# Paired replacements in a nanobody against a DUF3263 domain-containing protein

The target was a DUF3263 domain-containing protein from Antrihabitans.

Target sequence: MKNPENTSRLMLDFACSWRRFGGGPDEDIMVRFGLTAPEYFSRLEGIVKAGHHNLDEQTATEILKVCRRRLWTYRTGHDSLRAPA

Starting nanobody, numbered sequentially like the target: QVQLVESGGGLVQPGGSLRLSCAASGFTGTPNDMGWYRQAPGKQRELVARFSSAGYTGYADSVKGRFTISGDNAKNTVYLQMNSLKPEDTAVYYCNAELRVSSGTYSYKDYWGQGTQVTVSS

This is the structural model for those sequences.
Amino acid sequence: MKNPENTSRLMLDFACSWRRFGGGPDEDIMVRFGLTAPEYFSRLEGIVKAGHHNLDEQTATEILKVCRRRLWTYRTGHDSLRAPA
Amino acid sequence: QVQLVESGGGLVQPGGSLRLSCAASGFTGTPNDMGWYRQAPGKQRELVARFSSAGYTGYADSVKGRFTISGDNAKNTVYLQMNSLKPEDTAVYYCNAELRVSSGTYSYKDYWGQGTQVTVSS
């Protein structure tokens, strides 16, 4: 990974597209980023909280809610919830 | 300046079908996503279906298997095929588009159409 800024932008682009669809399927995340979903959402949370991108407060809040919901399911051992219908 | 124009609403019998269309204009590029919400008298507006510019879809549980959303990103148009219609589907259907404010930001704005009436009654 030669350019971390480009990777962060790609992750934010994906997150913005999926924030209203449950954050994205685990399989798509692995194909696009080579990350497990927990790794992806943990890194995404960090990118959003760092605040180095032109990401408005409402969009950031929506992405963080998705990150927290997804990470909760992996931490607790509950069934992975599908994106909301 | 942004305009969303719905069409395709009307009166239909239970079990019938309708196809809604919504065309978005007055901006450059492609909306981040488009979709349909509905509001029945005395109820809150609720999501029916959304379609992202990447081709992803989402549906309310009450319409899964009966409604299909699709889109033509080149025309900034979204369609809702509504099959097996029930009286409970009676509502004003509103088109929504989410637009990125500018290419240099991750800021989005929602725009709404005026609504189209769908009535399902015998």

All structures and effects on binding reported here are computed, not measured: each outcome reflects how a structure prediction model scored the interface.

1. The first variant combined phenylalanine 51 to valine with glycine 58 to isoleucine, both in CDR2, and came out ahead of the starting design in the prediction. Position 51 made only marginal contact with the target's Phe21 before and after. Position 58 changed more: glycine had grazed Phe21 and Ala85, whereas isoleucine packed against Phe21. A larger hydrophobic side chain probably suits that aromatic neighbor better, although the pair was not separated. Both replacements were carried forward into the new parent.

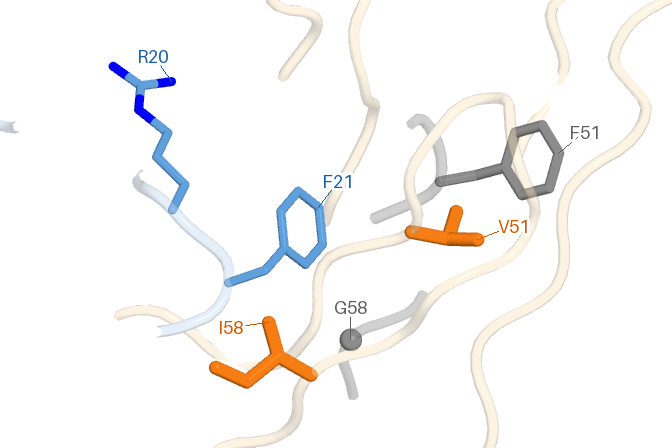
Close-up of phenylalanine 51 to valine and glycine 58 to isoleucine, with the old side chains in gray, the new ones in orange and the target's Arg20 and Phe21 in blue. Only one of the repeated predictions is pictured each time, with dashes for its possible hydrogen bonds; the text goes by what most predictions agree on, which may be fewer bonds.

2. Arginine 50 to glycine in CDR2 was joined with tyrosine 108 to lysine in CDR3. Computed binding went down sharply, and the parent was kept. In the parent, Arg50 packed on the target's Arg20 and Phe21 despite sharing a positive charge with Arg20, while Tyr108 lay against Cys16, Arg19 and Thr59. The variant gave no reliable binding arrangement, so its new contacts cannot be read. One likely factor is that lysine put a positive charge where an aromatic ring had rested on Arg19.

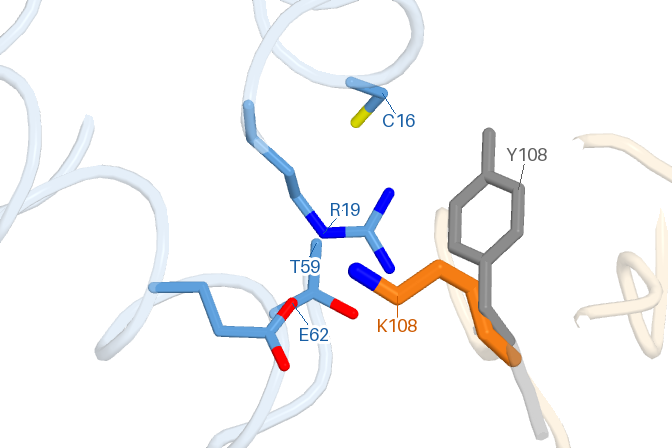
Close-up of tyrosine 108 to lysine, laid onto the parent's pose, with the target's Cys16, Arg19, Thr59 and Glu62.

3. The next variant carried isoleucine 58 to valine in CDR2 and tyrosine 106 to histidine in CDR3. It scored below the parent, which stayed in place. Val58 still packed on the target's Phe21. His106 kept contact with Leu12, Cys16 and Leu55 and added Arg9, but the hydrogen bonds Tyr106 had made to Asp13 and to the backbone of Arg9 were gone, as was its backbone pairing with Asn54 and Asp56. Binder residues Thr105 and Tyr108 also lost packing, on Asn54 and Thr59 respectively. The loss of polar contacts around position 106 may account for the drop.

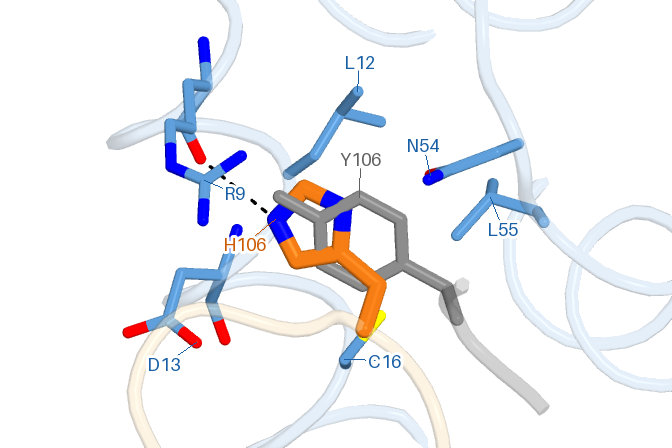
Close-up of tyrosine 106 to histidine, with the target's Arg9, Leu12, Asp13, Cys16, Asn54 and Leu55.

4. Arginine 50 to glycine appeared again, now with tyrosine 106 to isoleucine, and the pair was predicted to destabilize the complex. The parent was retained. Gly50 only grazed the target's Phe21 and no longer packed on Arg20. Ile106 preserved the backbone hydrogen bonds with Asn54 and Asp56, but its side chain packed on Leu55 alone, without the tyrosine's contacts to Leu12, Asp13 and Cys16. Isoleucine also has no polar group with which to replace the hydrogen bond to Asp13, a plausible contributor to the loss.

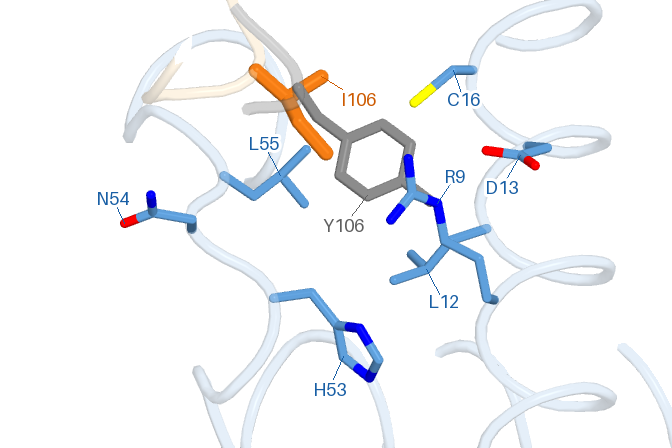
Close-up of tyrosine 106 to isoleucine, with the target's Arg9, Leu12, Asp13, Cys16, His53, Asn54 and Leu55.

5. Aspartate 33 to leucine in CDR1 and aspartate 110 to glutamine in CDR3 were tested together. The variant came out far behind in the prediction and was not carried forward. Asp33 had packed on the target's Phe21, and Asp110 had formed a salt bridge with Arg20. No trustworthy pose emerged for the variant. Glutamine is uncharged and cannot form that salt bridge, which probably hurt, but the contribution of Leu33 remains unknown.

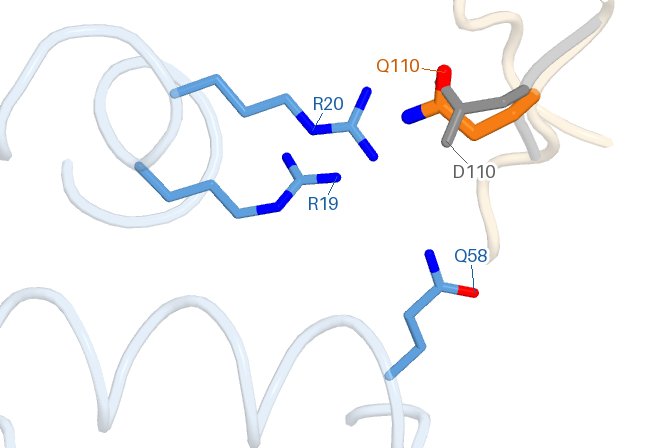
Close-up of aspartate 110 to glutamine, laid onto the parent's pose, with the target's Arg19, Arg20 and Gln58.

6. Tyrosine 106 to phenylalanine was paired with aspartate 110 to glutamate, both in CDR3. Computed binding went down, leaving the parent unchanged. Phe106 packed broadly, on Arg9, Leu12, Asp13, Cys16, His53, Asn54 and Leu55 of the target, and Glu110 kept the salt bridge with Arg20. The binder's Arg100 even gained a salt bridge with Asp13. Missing were the tyrosine's hydrogen bonds to Asp13 and the backbone of Arg9, along with one backbone link to Asp56 and Tyr108's packing on Thr59. Phenylalanine lacks the hydroxyl group, so packing alone may not have compensated.

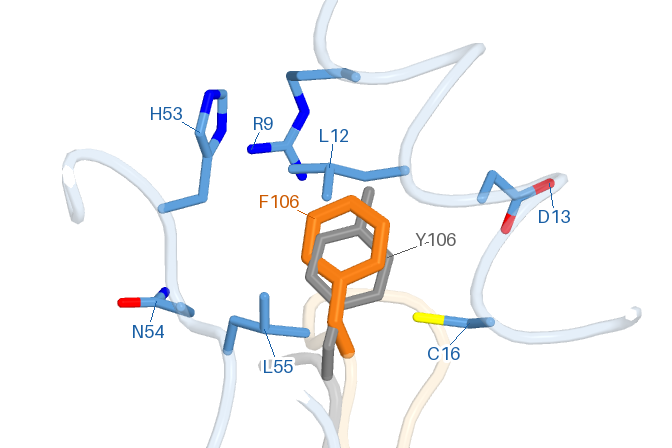
Close-up of tyrosine 106 to phenylalanine, with the target's Arg9, Leu12, Asp13, Cys16, His53, Asn54 and Leu55.

7. With tyrosine 56 to serine in CDR2 and aspartate 110 to glutamate in CDR3, the variant scored below the parent and was set aside. Tyr56 had packed on the target's Trp18; Ser56 had no lasting contact with the target. Glu110 again maintained the salt bridge with Arg20 and also packed on it. Elsewhere, Tyr106 gained packing on His53 but lost its hydrogen bond to the backbone of Arg9, and Thr105 no longer packed on Asn54. Serine is probably too small to replace the tyrosine's contact with Trp18.

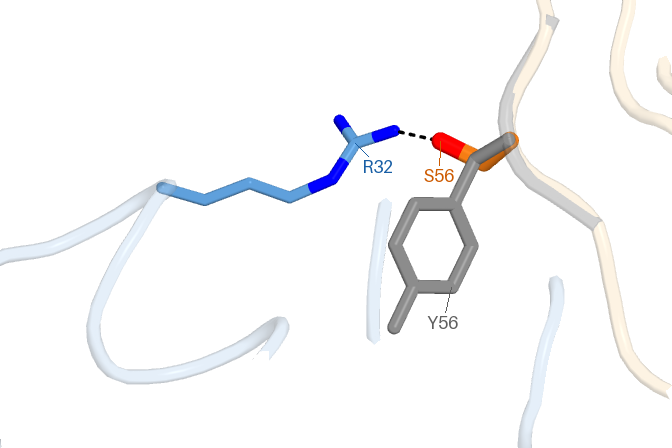
Close-up of tyrosine 56 to serine, with the old binder laid onto the new pose and the target's Arg32 drawn.

8. Aspartate 33 to serine in CDR1 and glycine 104 to aspartate in CDR3 were predicted to stabilize the complex, and both entered the new parent. Ser33 still packed on the target's Phe21, and Asp104, like the glycine before it, made only slight contact with Asn54. The binder's Glu98 gained packing on Arg20, while Tyr106 lost its hydrogen bond to the backbone of Arg9. These small, mixed shifts do not clearly explain the gain.

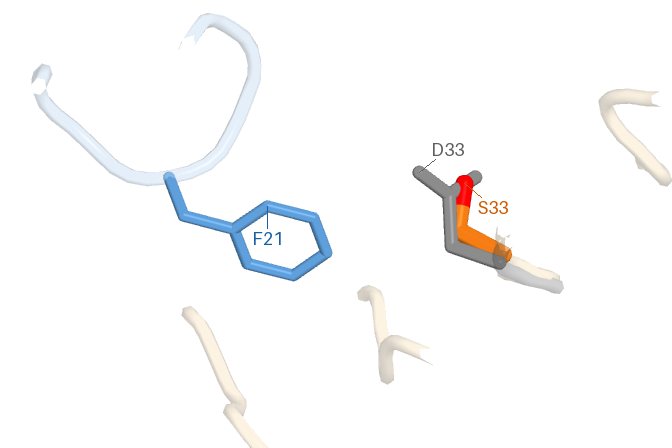
Close-up of aspartate 33 to serine, with the target's Phe21.

9. Two CDR2 replacements, arginine 50 to tyrosine and valine 51 to methionine, sent computed binding down by a large margin. The parent stood. Tyr50 formed a hydrogen bond to the backbone of the target's Ser17 and packed on Phe21, but gave up the packing on Arg20. Met51 had no steady contact. Nearby, Leu47 gained packing on Phe21 and Ile58 on Trp18, while Ser33 and Ser52 both came away from Phe21. The bulkier side chains may have disturbed the arrangement around Phe21.

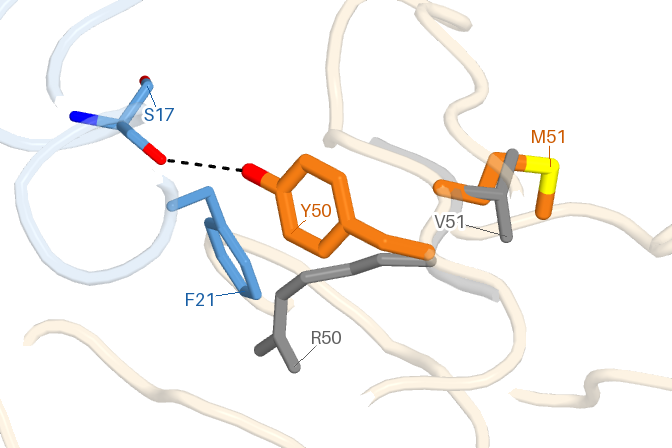
Close-up of arginine 50 to tyrosine and valine 51 to methionine, with the old binder laid onto the new pose and the target's Ser17 and Phe21.

10. Arginine 50 to isoleucine and tyrosine 56 to valine, again both in CDR2, put the variant far behind in the prediction, and neither was kept. Ile50 nevertheless packed on the target's Arg20 and Phe21, as arginine had, and Val56 touched Phe21 as well as Trp18. The only other listed loss was Tyr108's packing on Thr59. The contacts therefore do not account for so large a fall.

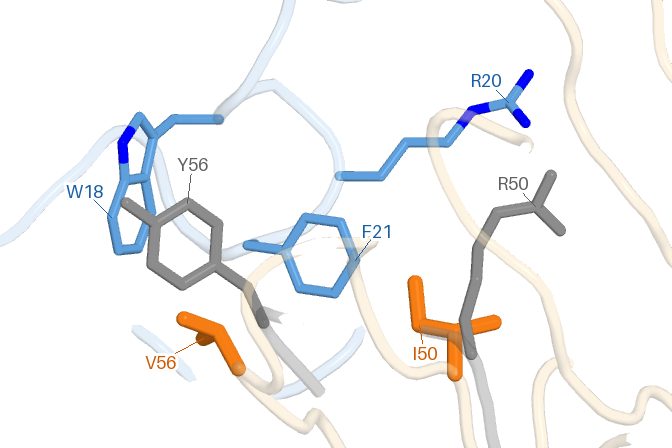
Close-up of arginine 50 to isoleucine and tyrosine 56 to valine, with the target's Trp18, Arg20 and Phe21.

11. Serine 52 to tyrosine in CDR2 accompanied tyrosine 108 to histidine in CDR3. This variant was predicted to destabilize the complex strongly, so the parent remained. Ser52 had packed on the target's Phe21, and Tyr108 on Cys16, Arg19 and Thr59. The prediction offered no dependable pose from which to judge their successors. Tyrosine is much larger than serine and may not have been accommodated at position 52, but histidine 108 could equally have contributed.

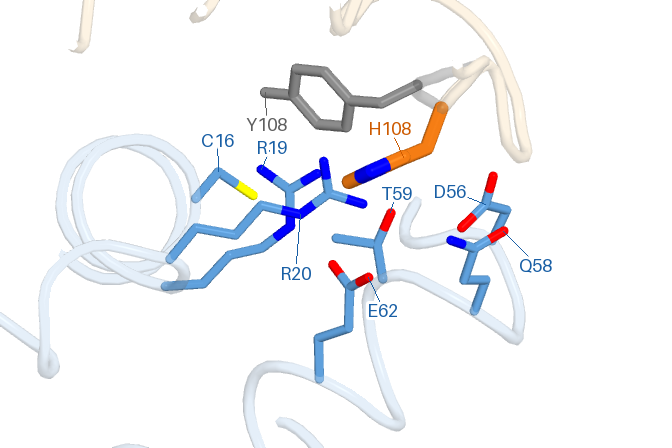
Close-up of tyrosine 108 to histidine, laid onto the parent's pose, with the target's Cys16, Arg19, Arg20, Asp56, Gln58, Thr59 and Glu62.

12. Both CDR3 tyrosines were replaced in the next variant: tyrosine 106 to valine and tyrosine 108 to arginine. It scored far below the parent and was dropped. Tyr106 had joined packing on Leu12, Asp13, Cys16, Asn54 and Leu55 to a hydrogen bond with Asp13 and backbone bonds to Asn54, Asp56 and Thr59. Tyr108 had covered Cys16, Arg19 and Thr59. With no confident arrangement for the variant, the new contacts are unknown, but removing two aromatic rings at once likely cost much of this surface.

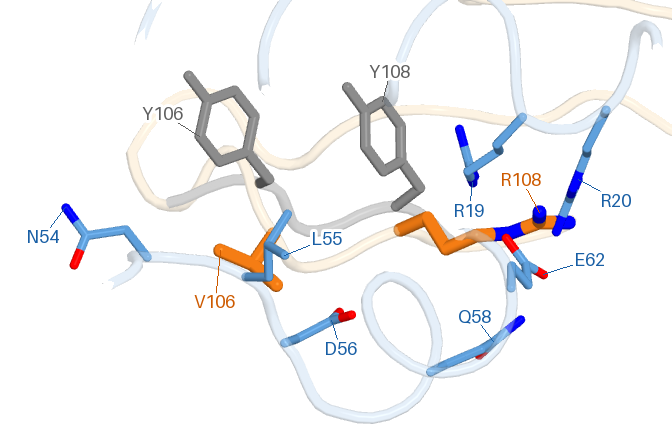
Close-up of tyrosine 106 to valine and tyrosine 108 to arginine, laid onto the parent's pose, with the target's Arg19, Arg20, Asn54, Leu55, Asp56, Gln58 and Glu62.

13. Tyrosine 56 to asparagine in CDR2 was combined with tyrosine 106 to arginine in CDR3, and computed binding was essentially unchanged. The parent was kept. Asn56 still packed on the target's Trp18. Arg106 formed a salt bridge with Asp13 and a hydrogen bond to the backbone of Arg9, packed on Leu12, Cys16 and Leu55, and retained the backbone bonds with Asn54 and Asp56, though not the one to Thr59. Arginine's positive charge suits Asp13, which may have offset the loss of the tyrosine.

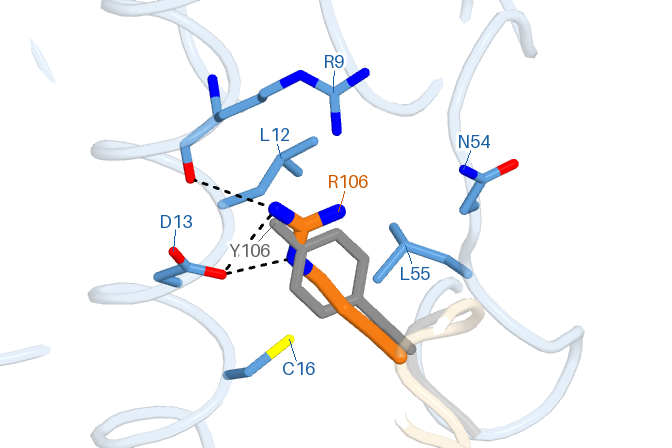
Close-up of tyrosine 106 to arginine, with the target's Arg9, Leu12, Asp13, Cys16, Asn54 and Leu55.

14. Serine 52 to lysine and aspartate 110 to glycine, in CDR2 and CDR3, caused a large predicted loss of binding. The parent was unaffected. Ser52 had packed on the target's Phe21, and Asp110 had held its salt bridge with Arg20. No pose was reliable enough to show what replaced them. Glycine has no side-chain charge to pair with Arg20, a probable part of the problem, but Lys52 was not tested separately.

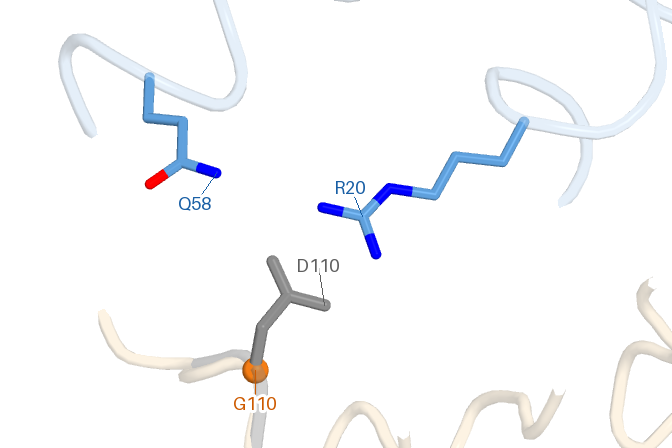
Close-up of aspartate 110 to glycine, laid onto the parent's pose, with the target's Arg20 and Gln58.

15. Serine 52 to isoleucine in CDR2 and glutamate 98 to leucine in CDR3 left the variant well behind in the prediction, and the parent was retained. Glu98 had formed salt bridges with the target's Arg19 and Arg20 and packed on the latter, while Ser52 had packed on Phe21. The variant again lacked a credible pose. Leucine cannot form salt bridges, so the two arginines probably lost a favorable partner; the share due to Ile52 is unresolved.

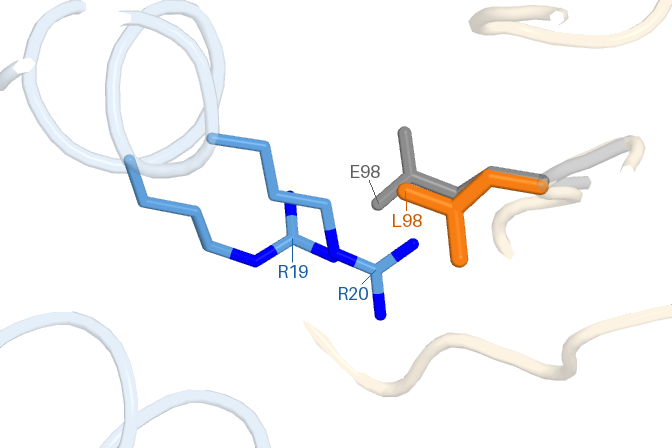
Close-up of glutamate 98 to leucine, laid onto the parent's pose, with the target's Arg19 and Arg20.

16. Arginine 50 to lysine in CDR2 and serine 107 to histidine in CDR3 together scored below the parent, which was kept. Lys50 preserved the packing on the target's Arg20 and Phe21 and added a hydrogen bond to the backbone of Arg20. Tyr56 also gained packing on Phe21. His107, however, only brushed Asp56, where Ser107 had both packed and formed a hydrogen bond. That lost contact is the likelier source of the decline, though the pair leaves this open.

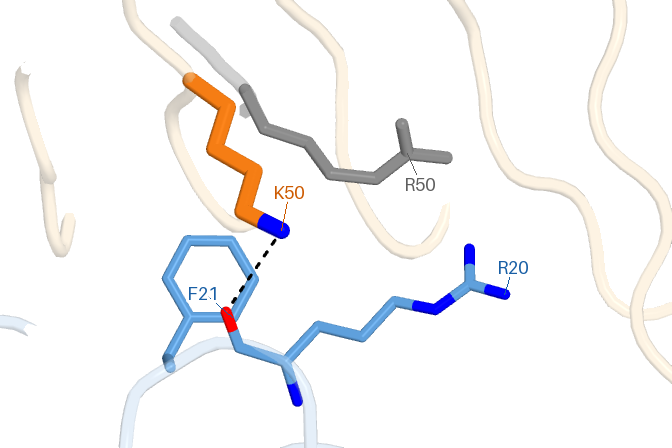
Close-up of arginine 50 to lysine, with the target's Arg20 and Phe21.

17. Asparagine 32 to threonine in CDR1 and serine 53 to asparagine in CDR2 came out ahead in the prediction and were both carried forward. Asn32 had made only slight contact with the target's Arg19, and Thr32 made none that lasted. Position 53 had no steady target contact with either residue. The contacts offer no explanation for the improvement.

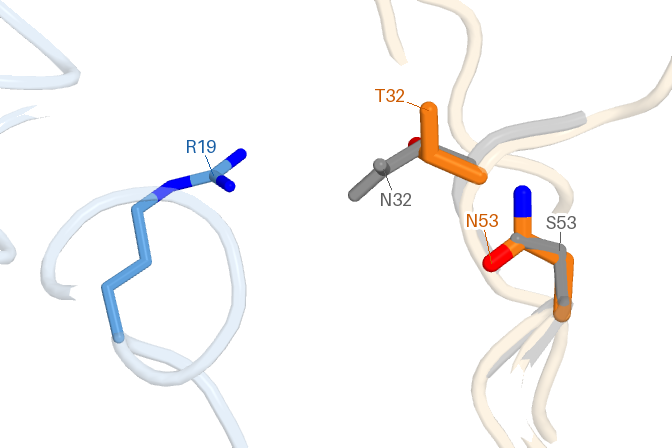
Close-up of asparagine 32 to threonine and serine 53 to asparagine, with the target's Arg19.

18. Serine 33 to tyrosine in CDR1 and threonine 105 to histidine in CDR3 lowered computed binding greatly, so the parent stayed. Ser33 had packed on the target's Phe21 and Thr105 on Asn54. The model did not settle on a pose for the variant. Both new side chains are larger than those they replaced, and crowding is a possible cause, but neither was tested alone.

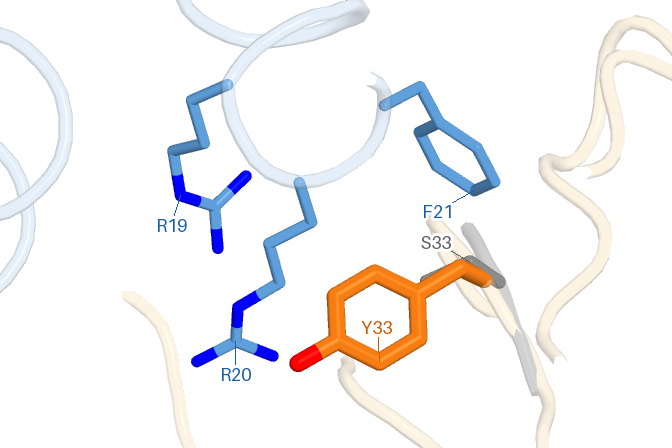
Close-up of serine 33 to tyrosine, laid onto the parent's pose, with the target's Arg19, Arg20 and Phe21.

19. Tyrosine 56 to leucine and isoleucine 58 to valine, both in CDR2, left the variant level with the parent in the prediction, and neither was adopted. Leu56 packed on the target's Trp18 and Phe21, and Val58 held its place on Phe21. In CDR3, Tyr108 gained a backbone hydrogen bond to Asp56 and Asp110 a hydrogen bond to Gln58, while Tyr106 lost its backbone bond to Thr59 and Ser107 its hydrogen bond to Asp56. The preserved hydrophobic packing and this exchange of hydrogen bonds fit a neutral result.

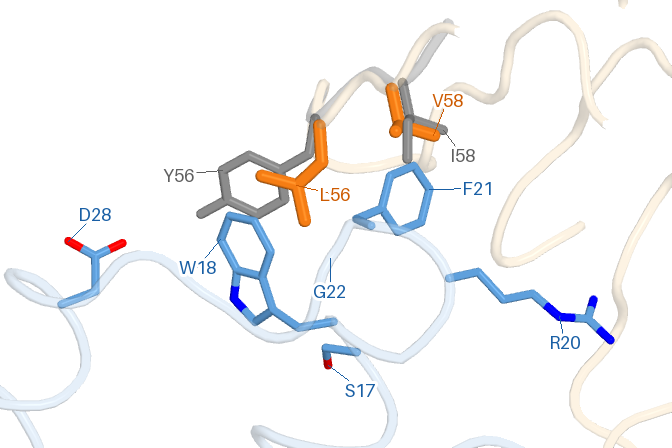
Close-up of tyrosine 56 to leucine and isoleucine 58 to valine, with the target's Ser17, Trp18, Arg20, Phe21, Gly22 and Asp28.

The best design overall was the parent formed at variant 17. It combined Thr32, Ser33, Val51, Asn53, Ile58 and Asp104, and was predicted to bind far better than the starting nanobody.

Final sequence: QVQLVESGGGLVQPGGSLRLSCAASGFTGTPTSMGWYRQAPGKQRELVARVSNAGYTIYADSVKGRFTISGDNAKNTVYLQMNSLKPEDTAVYYCNAELRVSSDTYSYKDYWGQGTQVTVSS

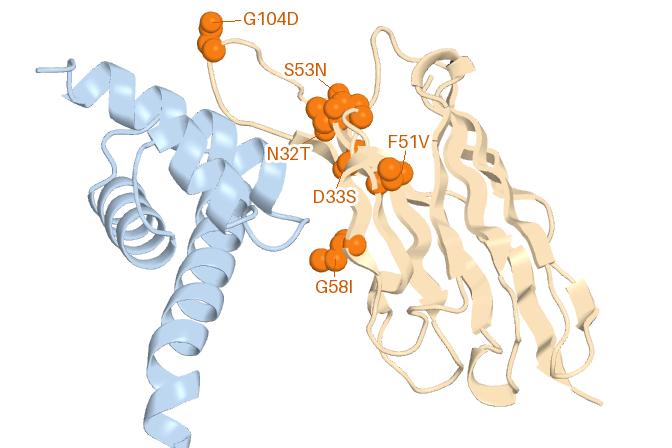
The whole final complex, with the target in pale blue, the binder in pale orange and the side chains that differ from the start as orange spheres.

The predictions favor a binder that presents aromatic and acidic CDR3 side chains to this target, with compact CDR2 and CDR1 residues around Phe21. At position 106, tyrosine combined packing with a hydrogen bond to Asp13. Histidine, isoleucine, phenylalanine and valine all appeared in weaker pairs, whereas arginine, able to form a salt bridge with Asp13, appeared in a neutral one. Tyrosine is also the favored choice at 108, against Cys16, Arg19 and Thr59: the pairs containing lysine, histidine or arginine there all fell sharply.

The target's Arg19 and Arg20 call for negative charge. Glutamate 98 and aspartate 110 supplied it, and pairs that removed either charge fared much worse. Glutamate at 110 kept the salt bridge but appeared only in weaker pairs, so aspartate remains the safer choice.

Around Phe21, the predictions favor serine at 33 and 52, valine at 51 and isoleucine at 58, with valine at 58 apparently tolerable. Larger residues at 33 and 52 are best avoided, as is methionine at 51. Arginine 50 is worth keeping despite its like charge near Arg20, since no pair that replaced it did better. Position 56, facing Trp18, looks more flexible: asparagine and leucine occurred in neutral pairs, serine and valine in weaker ones. Threonine 105 and serine 107 are also best left alone. Because every variant carried two replacements, these preferences remain provisional for any single position, and the benefits of Thr32, Asn53, Ser33 and Asp104 have no clear explanation in the contacts.